# A minibinder against the helix-and-loop surface of a DUF86 protein

The binder covers a surface formed mainly by two helical segments and the loop between them on a DUF86 domain-containing protein from Planctomycetota. Nonpolar side chains run along this surface, with charged and polar groups on either side. The 89-residue minibinder lays its first helix across it, and its second helix reaches one edge.

Target sequence: MPRDRSDFKYVWDMLEAAKVVTSLTATKTLAEYEADIALRYAVERGVEIIGEAARGVSDDFREKHHNIPWSAIIATRHIIAHEYGDLQHDKLWRIATTHIPSLMTQLEAIIATNPPPRSN

Starting binder sequence: DDDEEEEADEFMADALEVRISRFEARQERNPEEDVEEEAVELLSYALAFAAKDEEGVPLASRLLRFLRRRDPERAERILRRALREAASR

Predicted starting complex, target first:
Amino acid sequence: MPRDRSDFKYVWDMLEAAKVVTSLTATKTLAEYEADIALRYAVERGVEIIGEAARGVSDDFREKHHNIPWSAIIATRHIIAHEYGDLQHDKLWRIATTHIPSLMTQLEAIIATNPPPRSN
Amino acid sequence: DDDEEEEADEFMADALEVRISRFEARQERNPEEDVEEEAVELLSYALAFAAKDEEGVPLASRLLRFLRRRDPERAERILRRALREAASR
């Protein structure tokens, strides 16, 4: 698989996970998020998926798209800590409700200029 | 763009705060767990952030103090490795 296609696959994975995170949180408050362990696990997994996918993107691609905060995104890898569930929910909530939707917009712009081949 | 750089820094600070807090809690509950590779990675991100934004300094300092309290010799090894990785970030 060509390197450019691998990078766009990871960007697609990031975008799809970002959409899920945004969808899960769109109608919720922080209080509802803190009270709902299933929602917390789902959001945390979605954020971790984004970080794992970002790690797969090549250095050349990251440099070309330096407006995306690659280091911060990759740092979200391994964020899940089930036994420590009450720690820093407000910061994770801010990641999910502020930083991820902003990232989603940037990823959509990339995909818009490099649409995937039609698959039918 | 100053707004994009500010958001990226806020994102990094948030990510590091979550990860450091949870790393500390996990280490306190499971002190025998070998976390050296994770500690090196996490400290390297905190150090790289501290180099560009002073908000990173208290995060890196906090994690390093935590590691030193538990095992000073290991903490210094982790710091040396983390400094090398931070320089390449």
């Amino acid at each position: 698989m060509p390197r450019d296609r691998s990078d766009f696959k990871y960007v697609w994975d990031m975008l799809e996970a970002a959409k899920v995170v945004t969808s899960l949180t769109a109608t919720k408050t922080l209080a509802e998020y803190e009270a709902d362990i299933a929602l917390r696990y789902a959001v945390e997994r979605g954020v971790e998926i984004i970080g794992e996918a970002a790690r797969g993107v090549s250095d050349d691609f990251r440099e070309k798209h330096h407006n995306i905060p690659w280091s911060a995104i990759i740092a979200t890898r391994h964020i899940i800590a089930h036994e420590y569930g009450d720690l820093q929910h407000d910061k994770l909530w801010r990641i999910a409700t502020t930083h991820i939707p902003s990232l989603m917009t940037q990823l959509e712009a990339i995909i818009a200029t490099n649409p995937p081949p039609r698959s039918n | 763009d100053d707004d994009e750089e500010e958001e990226a820094d806020e994102f990094m600070a948030d990510a590091l705060e979550v990860r450091i807090s949870r790393f500390e809690a996990r280490q306190e509950r499971n002190p025998e767990e070998d976390v050296e590779e994770e500690a090196v990675e996490l400290l390297s991100y905190a150090l790289a952030f501290a180099a560009k934004d002073e908000e990173g300094v208290p995060l890196a300092s906090r994690l390093l103090r935590f590691l030193r309290r538990r095992d000073p010799e290991r903490a210094e090894r982790i710091l040396r490795r983390a400094l090398r990785e931070a320089a390449s970030r």

All structures and binding outcomes here come from prediction, and none is measured. Each mutant is compared with its parent, the best design up to that point.

## Helix 1 and the binder's periphery

The first mutant combines V18->A, S21->K and E41->L. In the parent, binder V18 sits among target I79, Q88, K91 and L92, binder S21 hydrogen-bonds to target Q88, and binder E41 forms a salt bridge with target R77. Together the substitutions make predicted binding far worse. The mutant cannot be placed reliably on the target. A smaller nonpolar side chain and the removal of polar partners could all contribute, but their effects are not separated here.

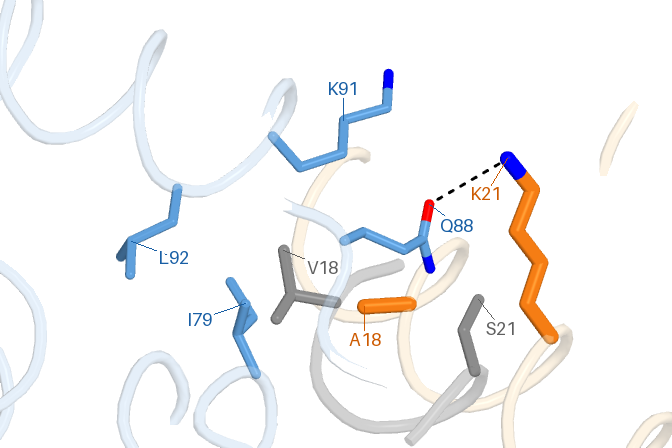
V18->A and S21->K near target I79, Q88, K91 and L92, with old side chains in gray, new ones in orange and target residues in blue. The close-ups each come from a single predicted structure, whose polar contacts are dashed; the text goes by what most predictions agree on, which may be fewer bonds.

R84->E reverses a charge on binder helix 4, where the arginine has no lasting contact with the target. With this substitution, the binder likely ranks alongside the parent. The glutamate also finds no partner, which probably explains the tolerance.

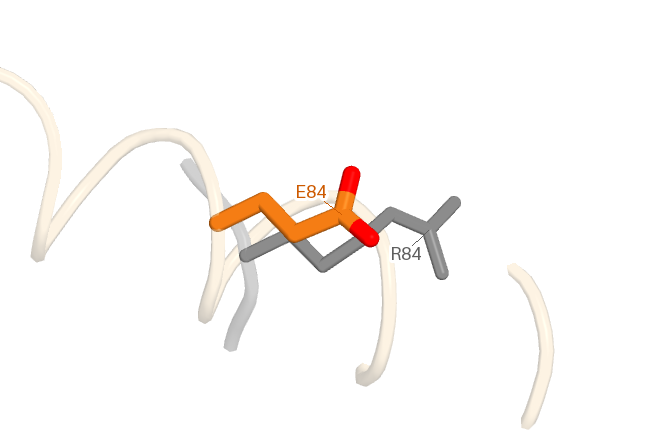
R84->E on the binder, with no target residue near enough to draw.

E10->Q removes the charge from a helix 1 residue that only grazes target H99. This mutant is predicted to bind much as the parent does. The glutamine rests more fully against target H99, but the added contact brings no evident benefit.

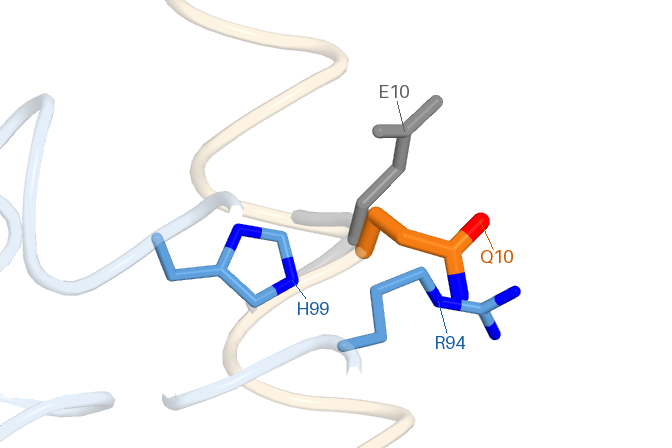
E10->Q beside target R94 and H99.

E4->D shortens an acidic side chain near the start of helix 1, where it brushes target N67 and Q106. The computed binding of this mutant is on par with that of the parent. The aspartate keeps no consistent contact, suggesting that the original ones contribute little.

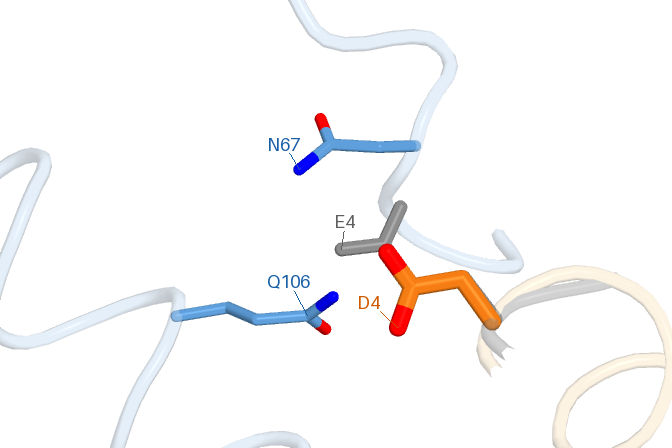
E4->D near target N67 and Q106.

## The target's connecting loop and its flanks

V18->Q puts a polar amide in place of the valine that nestles among target I79, Q88, K91 and L92. The substitution makes modelled binding far worse, and no dependable bound arrangement emerges. This site probably suits a compact nonpolar group: glutamine needs more room, and burying its amide is costly without hydrogen-bond partners to replace water.

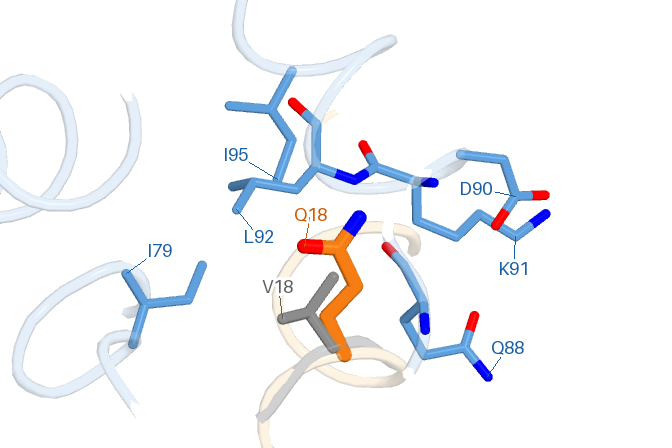
V18->Q, overlaid on the parent's pose, among target I79, Q88, K91, L92 and I95.

E41->R reverses the charge of the helix 2 residue that pairs with target R77. With it, the binder likely ranks far below the parent. The new arginine lies close to the positive charge of target R77, and binder R19 loses both its hydrogen bond to that residue's backbone and its contact with target I79. Repulsion in place of attraction appears to unsettle the neighbouring interface as well.

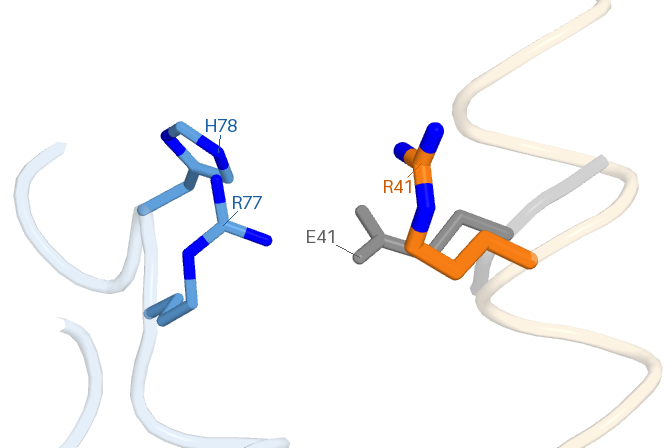
E41->R beside target R77 and H78.

R29->K exchanges one long basic side chain for another at the end of helix 1, where the arginine lies against target Y84. The mutant is expected to be about the same as the parent in binding. Lysine keeps the contact, presumably because either side chain can lie along the aromatic ring. The starting design remains the parent.

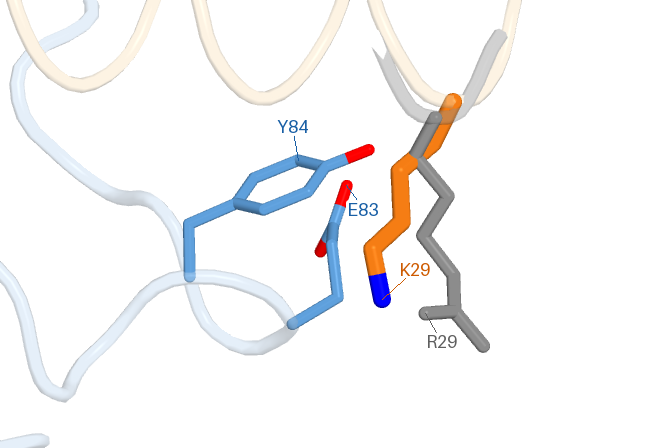
R29->K beside target E83 and Y84.

## Along the contact face of helix 1

E10->A trims the glutamate at the edge of target H99 to a methyl group. Predicted binding is stronger than that of the parent, and this mutant becomes the new parent. The alanine still only skims target H99, but binder E7 now settles against target H99 and S102. Since glutamine at binder position 10 brings no gain, charge removal alone is an unlikely cause. Alanine's small size or its strong preference for helices may help seat this turn.

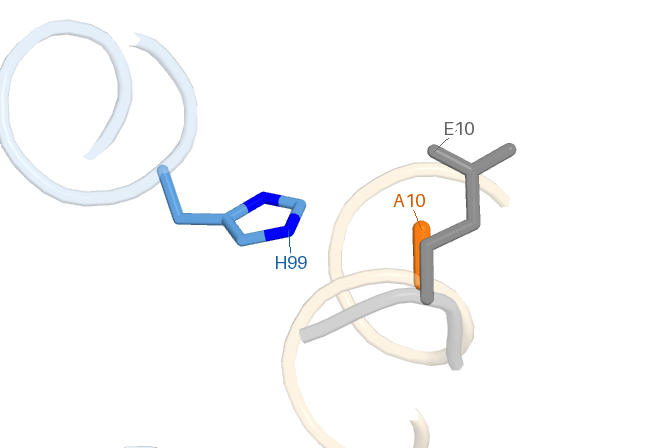
E10->A next to target H99.

V18->T, R19->E and R29->T are made together. In the parent, binder V18 contacts target I79, Q88 and K91, binder R19 hydrogen-bonds to the backbone of target A75 and R77, and binder R29 to that of target Y84. The combination makes computed binding far worse. Binder T18 retains only target I79, binder E19 lies against target A75, T76 and H78 without the backbone bonds, and binder T29 loses touch with the target. Binder R22 also gives up its bond to the backbone of target I79. Glutamate cannot donate hydrogen bonds as arginine does, and threonine adds polarity to a nonpolar site, but no single substitution can be blamed.

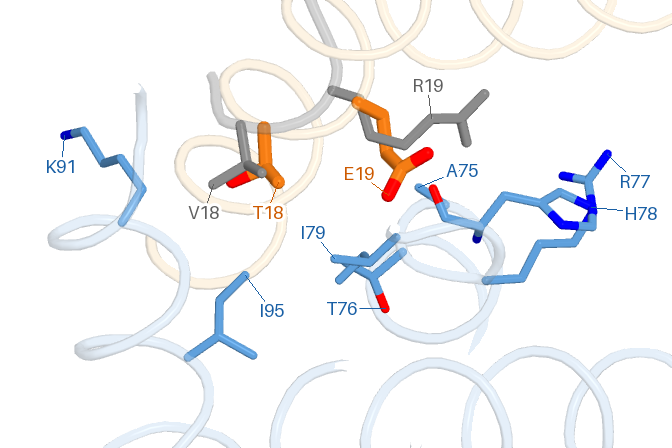
R19->E and V18->T near target A75, T76, R77, H78, I79 and K91.

A8->S adds a hydroxyl to the small side chain resting on target P69. With this substitution, the binder likely ranks below the parent. Serine still meets the proline, but binder E7 no longer lies snugly against target H99 and S102, and contacts shift around the target loop. The nonpolar proline ring probably favors a plain methyl group, and serine is also less favorable in a helix.

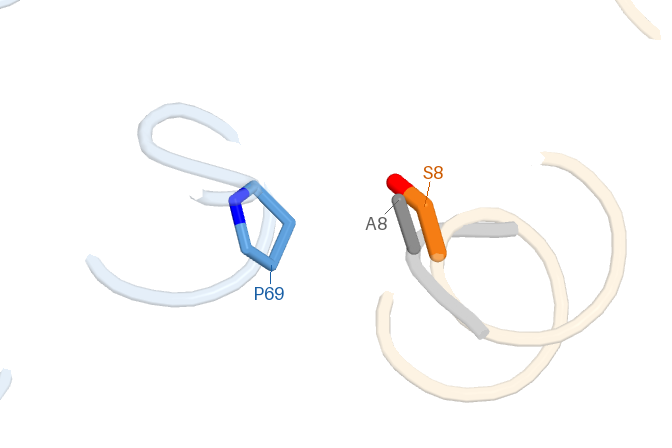
A8->S beside target P69.

E4->A removes the acidic group that lightly touches target N67 and Q106. The mutant is predicted to bind about as well as the parent and is not carried forward. Alanine sits against target N67, while contacts lapse between binder E7 and target S102 and between binder R26 and target E83. As with aspartate, binder position 4 seems to matter little.

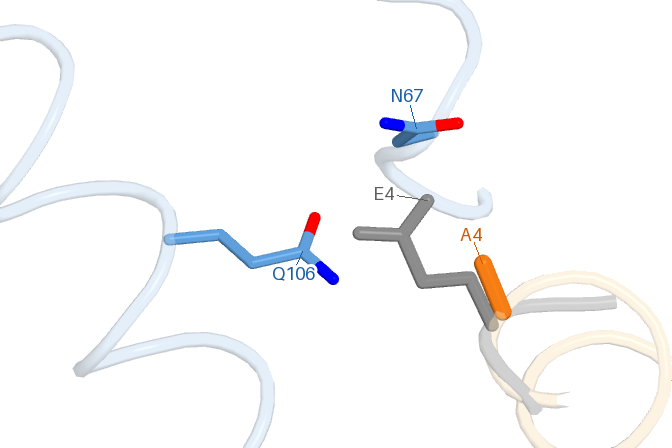
E4->A near target N67 and Q106.

A15->V enlarges a side chain that only just reaches target A72, A75, T76 and I95. The modelled binding of this mutant is stronger than that of the parent, so the substitution joins E10->A in a new parent. Valine makes close contact with target A75, T76 and I95. It probably fills space that alanine leaves open, burying more nonpolar surface in the middle of the interface.

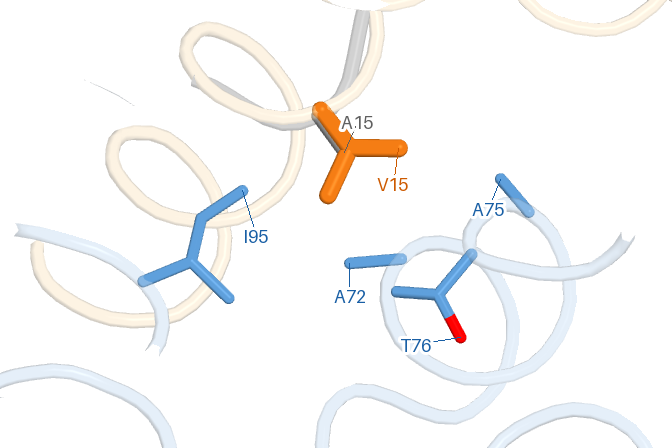
A15->V among target A72, A75, T76 and I95.

A8->S is now made in the parent carrying V15, where the alanine again rests on target P69. The substitution makes predicted binding worse. Serine has only glancing contact with target P69 and A72, and binder E7 again loosens against target H99 and S102. The same result in both backgrounds supports a preference for alanine over its polar counterpart.

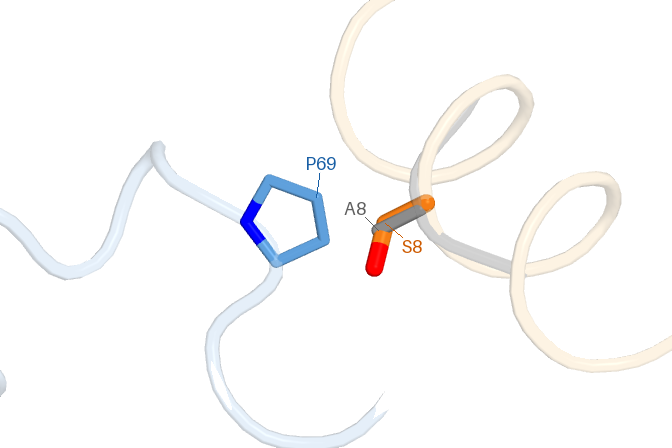
A8->S next to target P69.

## Around target H99

A10->I, F11->W and S21->T each add bulk. In the parent, binder A10 grazes target H99, binder F11 lies among target P69, A72, I73, T76 and H99, and binder S21 hydrogen-bonds to target Q88. With these substitutions, the binder likely ranks below the parent. Tryptophan reaches further, to target I95, I100 and L103, and hydrogen-bonds to target T76. Isoleucine leans on target H99, and threonine keeps the bond to target Q88 while adding contact with target L87. However, binder V15 parts from target I95, and binder D14 fits less closely against target H99. The added bulk may displace its neighbours, though which substitution is responsible is unresolved.

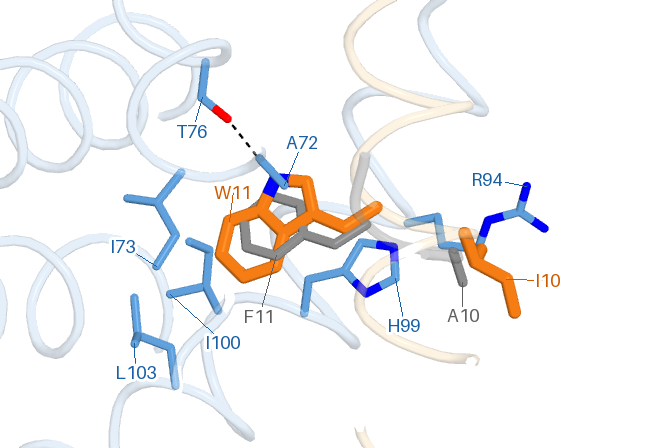
F11->W and A10->I near target A72, I73, T76, H99, I100 and L103.

Another mutant combines E7->D, F11->Y and R29->F. Binder E7 hydrogen-bonds to target H99 and touches target S102, binder F11 occupies the site between target P69 and H99, and binder R29 lies on target Y84. This mutant is predicted to be a far weaker binder than the parent. Aspartate scarcely reaches target H99, tyrosine loses contact with target T76, and phenylalanine stays on target Y84. The lost hydrogen bond and a hydroxyl in a largely nonpolar site are both plausible causes, but neither is tested alone.

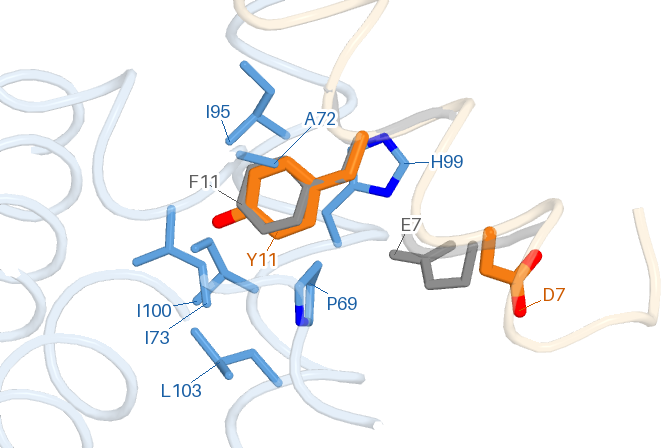
F11->Y and E7->D near target P69, A72, I73, I95 and H99.

D14->K reverses the charge of a residue that forms a salt bridge with target R94, hydrogen-bonds to target H99 and touches target I95. Computed binding is far weaker than that of the parent, and the prediction gives no trustworthy placement. Lysine would remove the salt bridge and bring a positive charge near target R94 and K91, a likely source of repulsion.

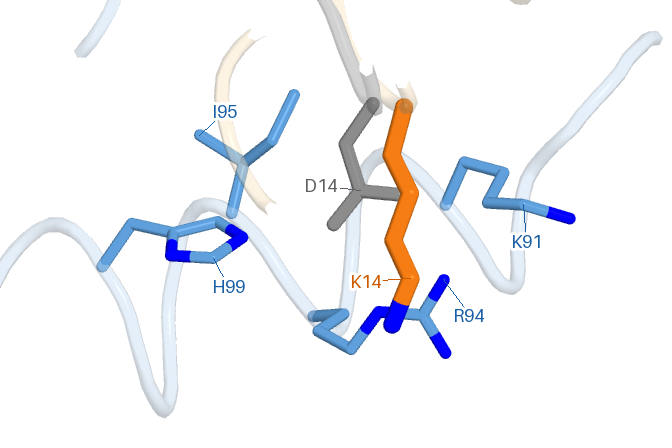
D14->K, overlaid on the parent's pose, near target K91, R94, I95 and H99.

## Outside the contact face

D1->S, L42->I and L59->F alter the binder's N-terminus, helix 2 and helix 3, at positions without persistent target contact. Together they make predicted binding better, and all three pass into the new parent. The new side chains also stay clear of the target, although binder E17 now lies against target Q88 and hydrogen-bonds to it. Direct contacts at the substituted sites do not explain the gain. A subtle adjustment of the binder's fold is possible, but no one substitution can be credited.

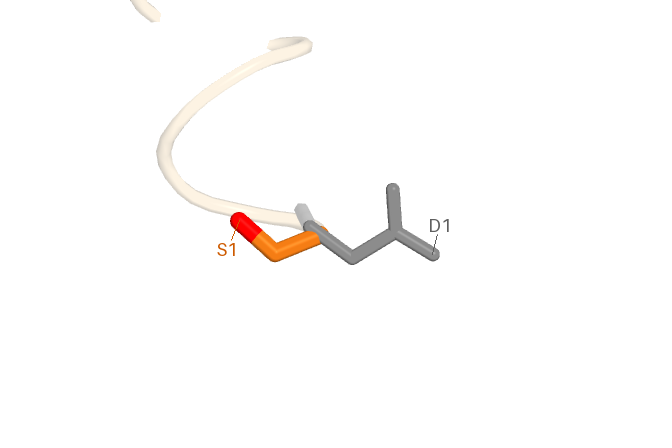
D1->S on the binder, with no target residue near enough to draw.

E38->L makes a helix 2 position nonpolar, where the glutamate has no regular partner on the target. With it, the binder likely ranks alongside the parent, which is retained. Leucine does not engage the target either, and binder R19 loses contact with target I79 at no apparent cost.

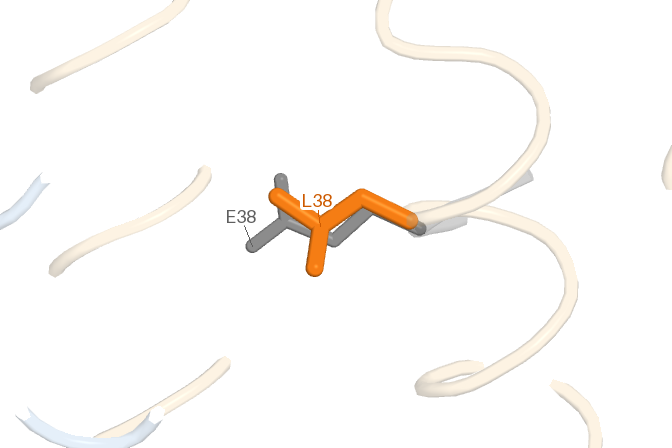
E38->L on the binder, with no target residue close enough to appear.

## The whole interface

The best design carries D1->S, E10->A, A15->V, L42->I and L59->F. It is predicted to bind far better than the starting design, and its interface is modelled with confidence.

Final binder sequence: SDDEEEEADAFMADVLEVRISRFEARQERNPEEDVEEEAVEILSYALAFAAKDEEGVPFASRLLRFLRRRDPERAERILRRALREAASR

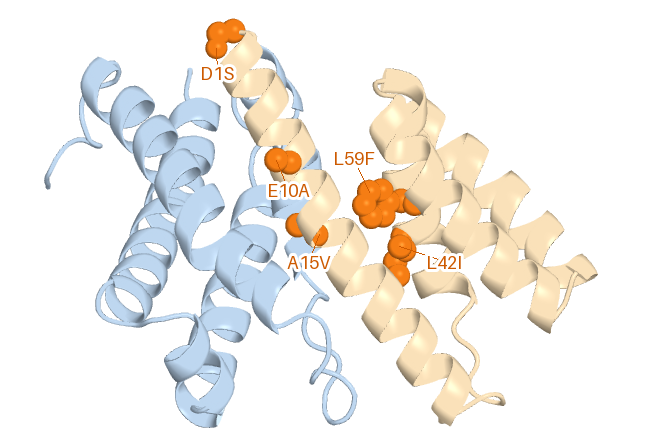
The final complex, with the target in pale blue, the binder in pale orange and side chains that differ from the start as orange spheres.

The predictions favor a helix with a closely fitted nonpolar stripe: binder A8 on target P69, binder F11 between target P69 and H99, binder V15 against target A75, T76 and I95, and binder V18 beside target I79 and L92. Alanine is preferred at binder position 10, on the edge of this stripe.

Acidic residues are favored at binder positions 14 and 41, opposite target R94 and R77. The modelled interface also keeps polar links from binder E7 to target H99, binder E17 and S21 to target Q88, binder R19 and R22 to the target backbone, and binder R22 to target E44, although none of these is tested in isolation. Binder positions 4, 38 and 84 tolerate the substitutions tried, and position 29 accepts lysine.

The predictions argue against positive charge at binder positions 14 and 41, against polar side chains at 8 and 18, and, less certainly, against extra bulk around 10 and 11. On this surface they favor side chains that match the available space and the neighbouring charge over those that simply touch more of the target.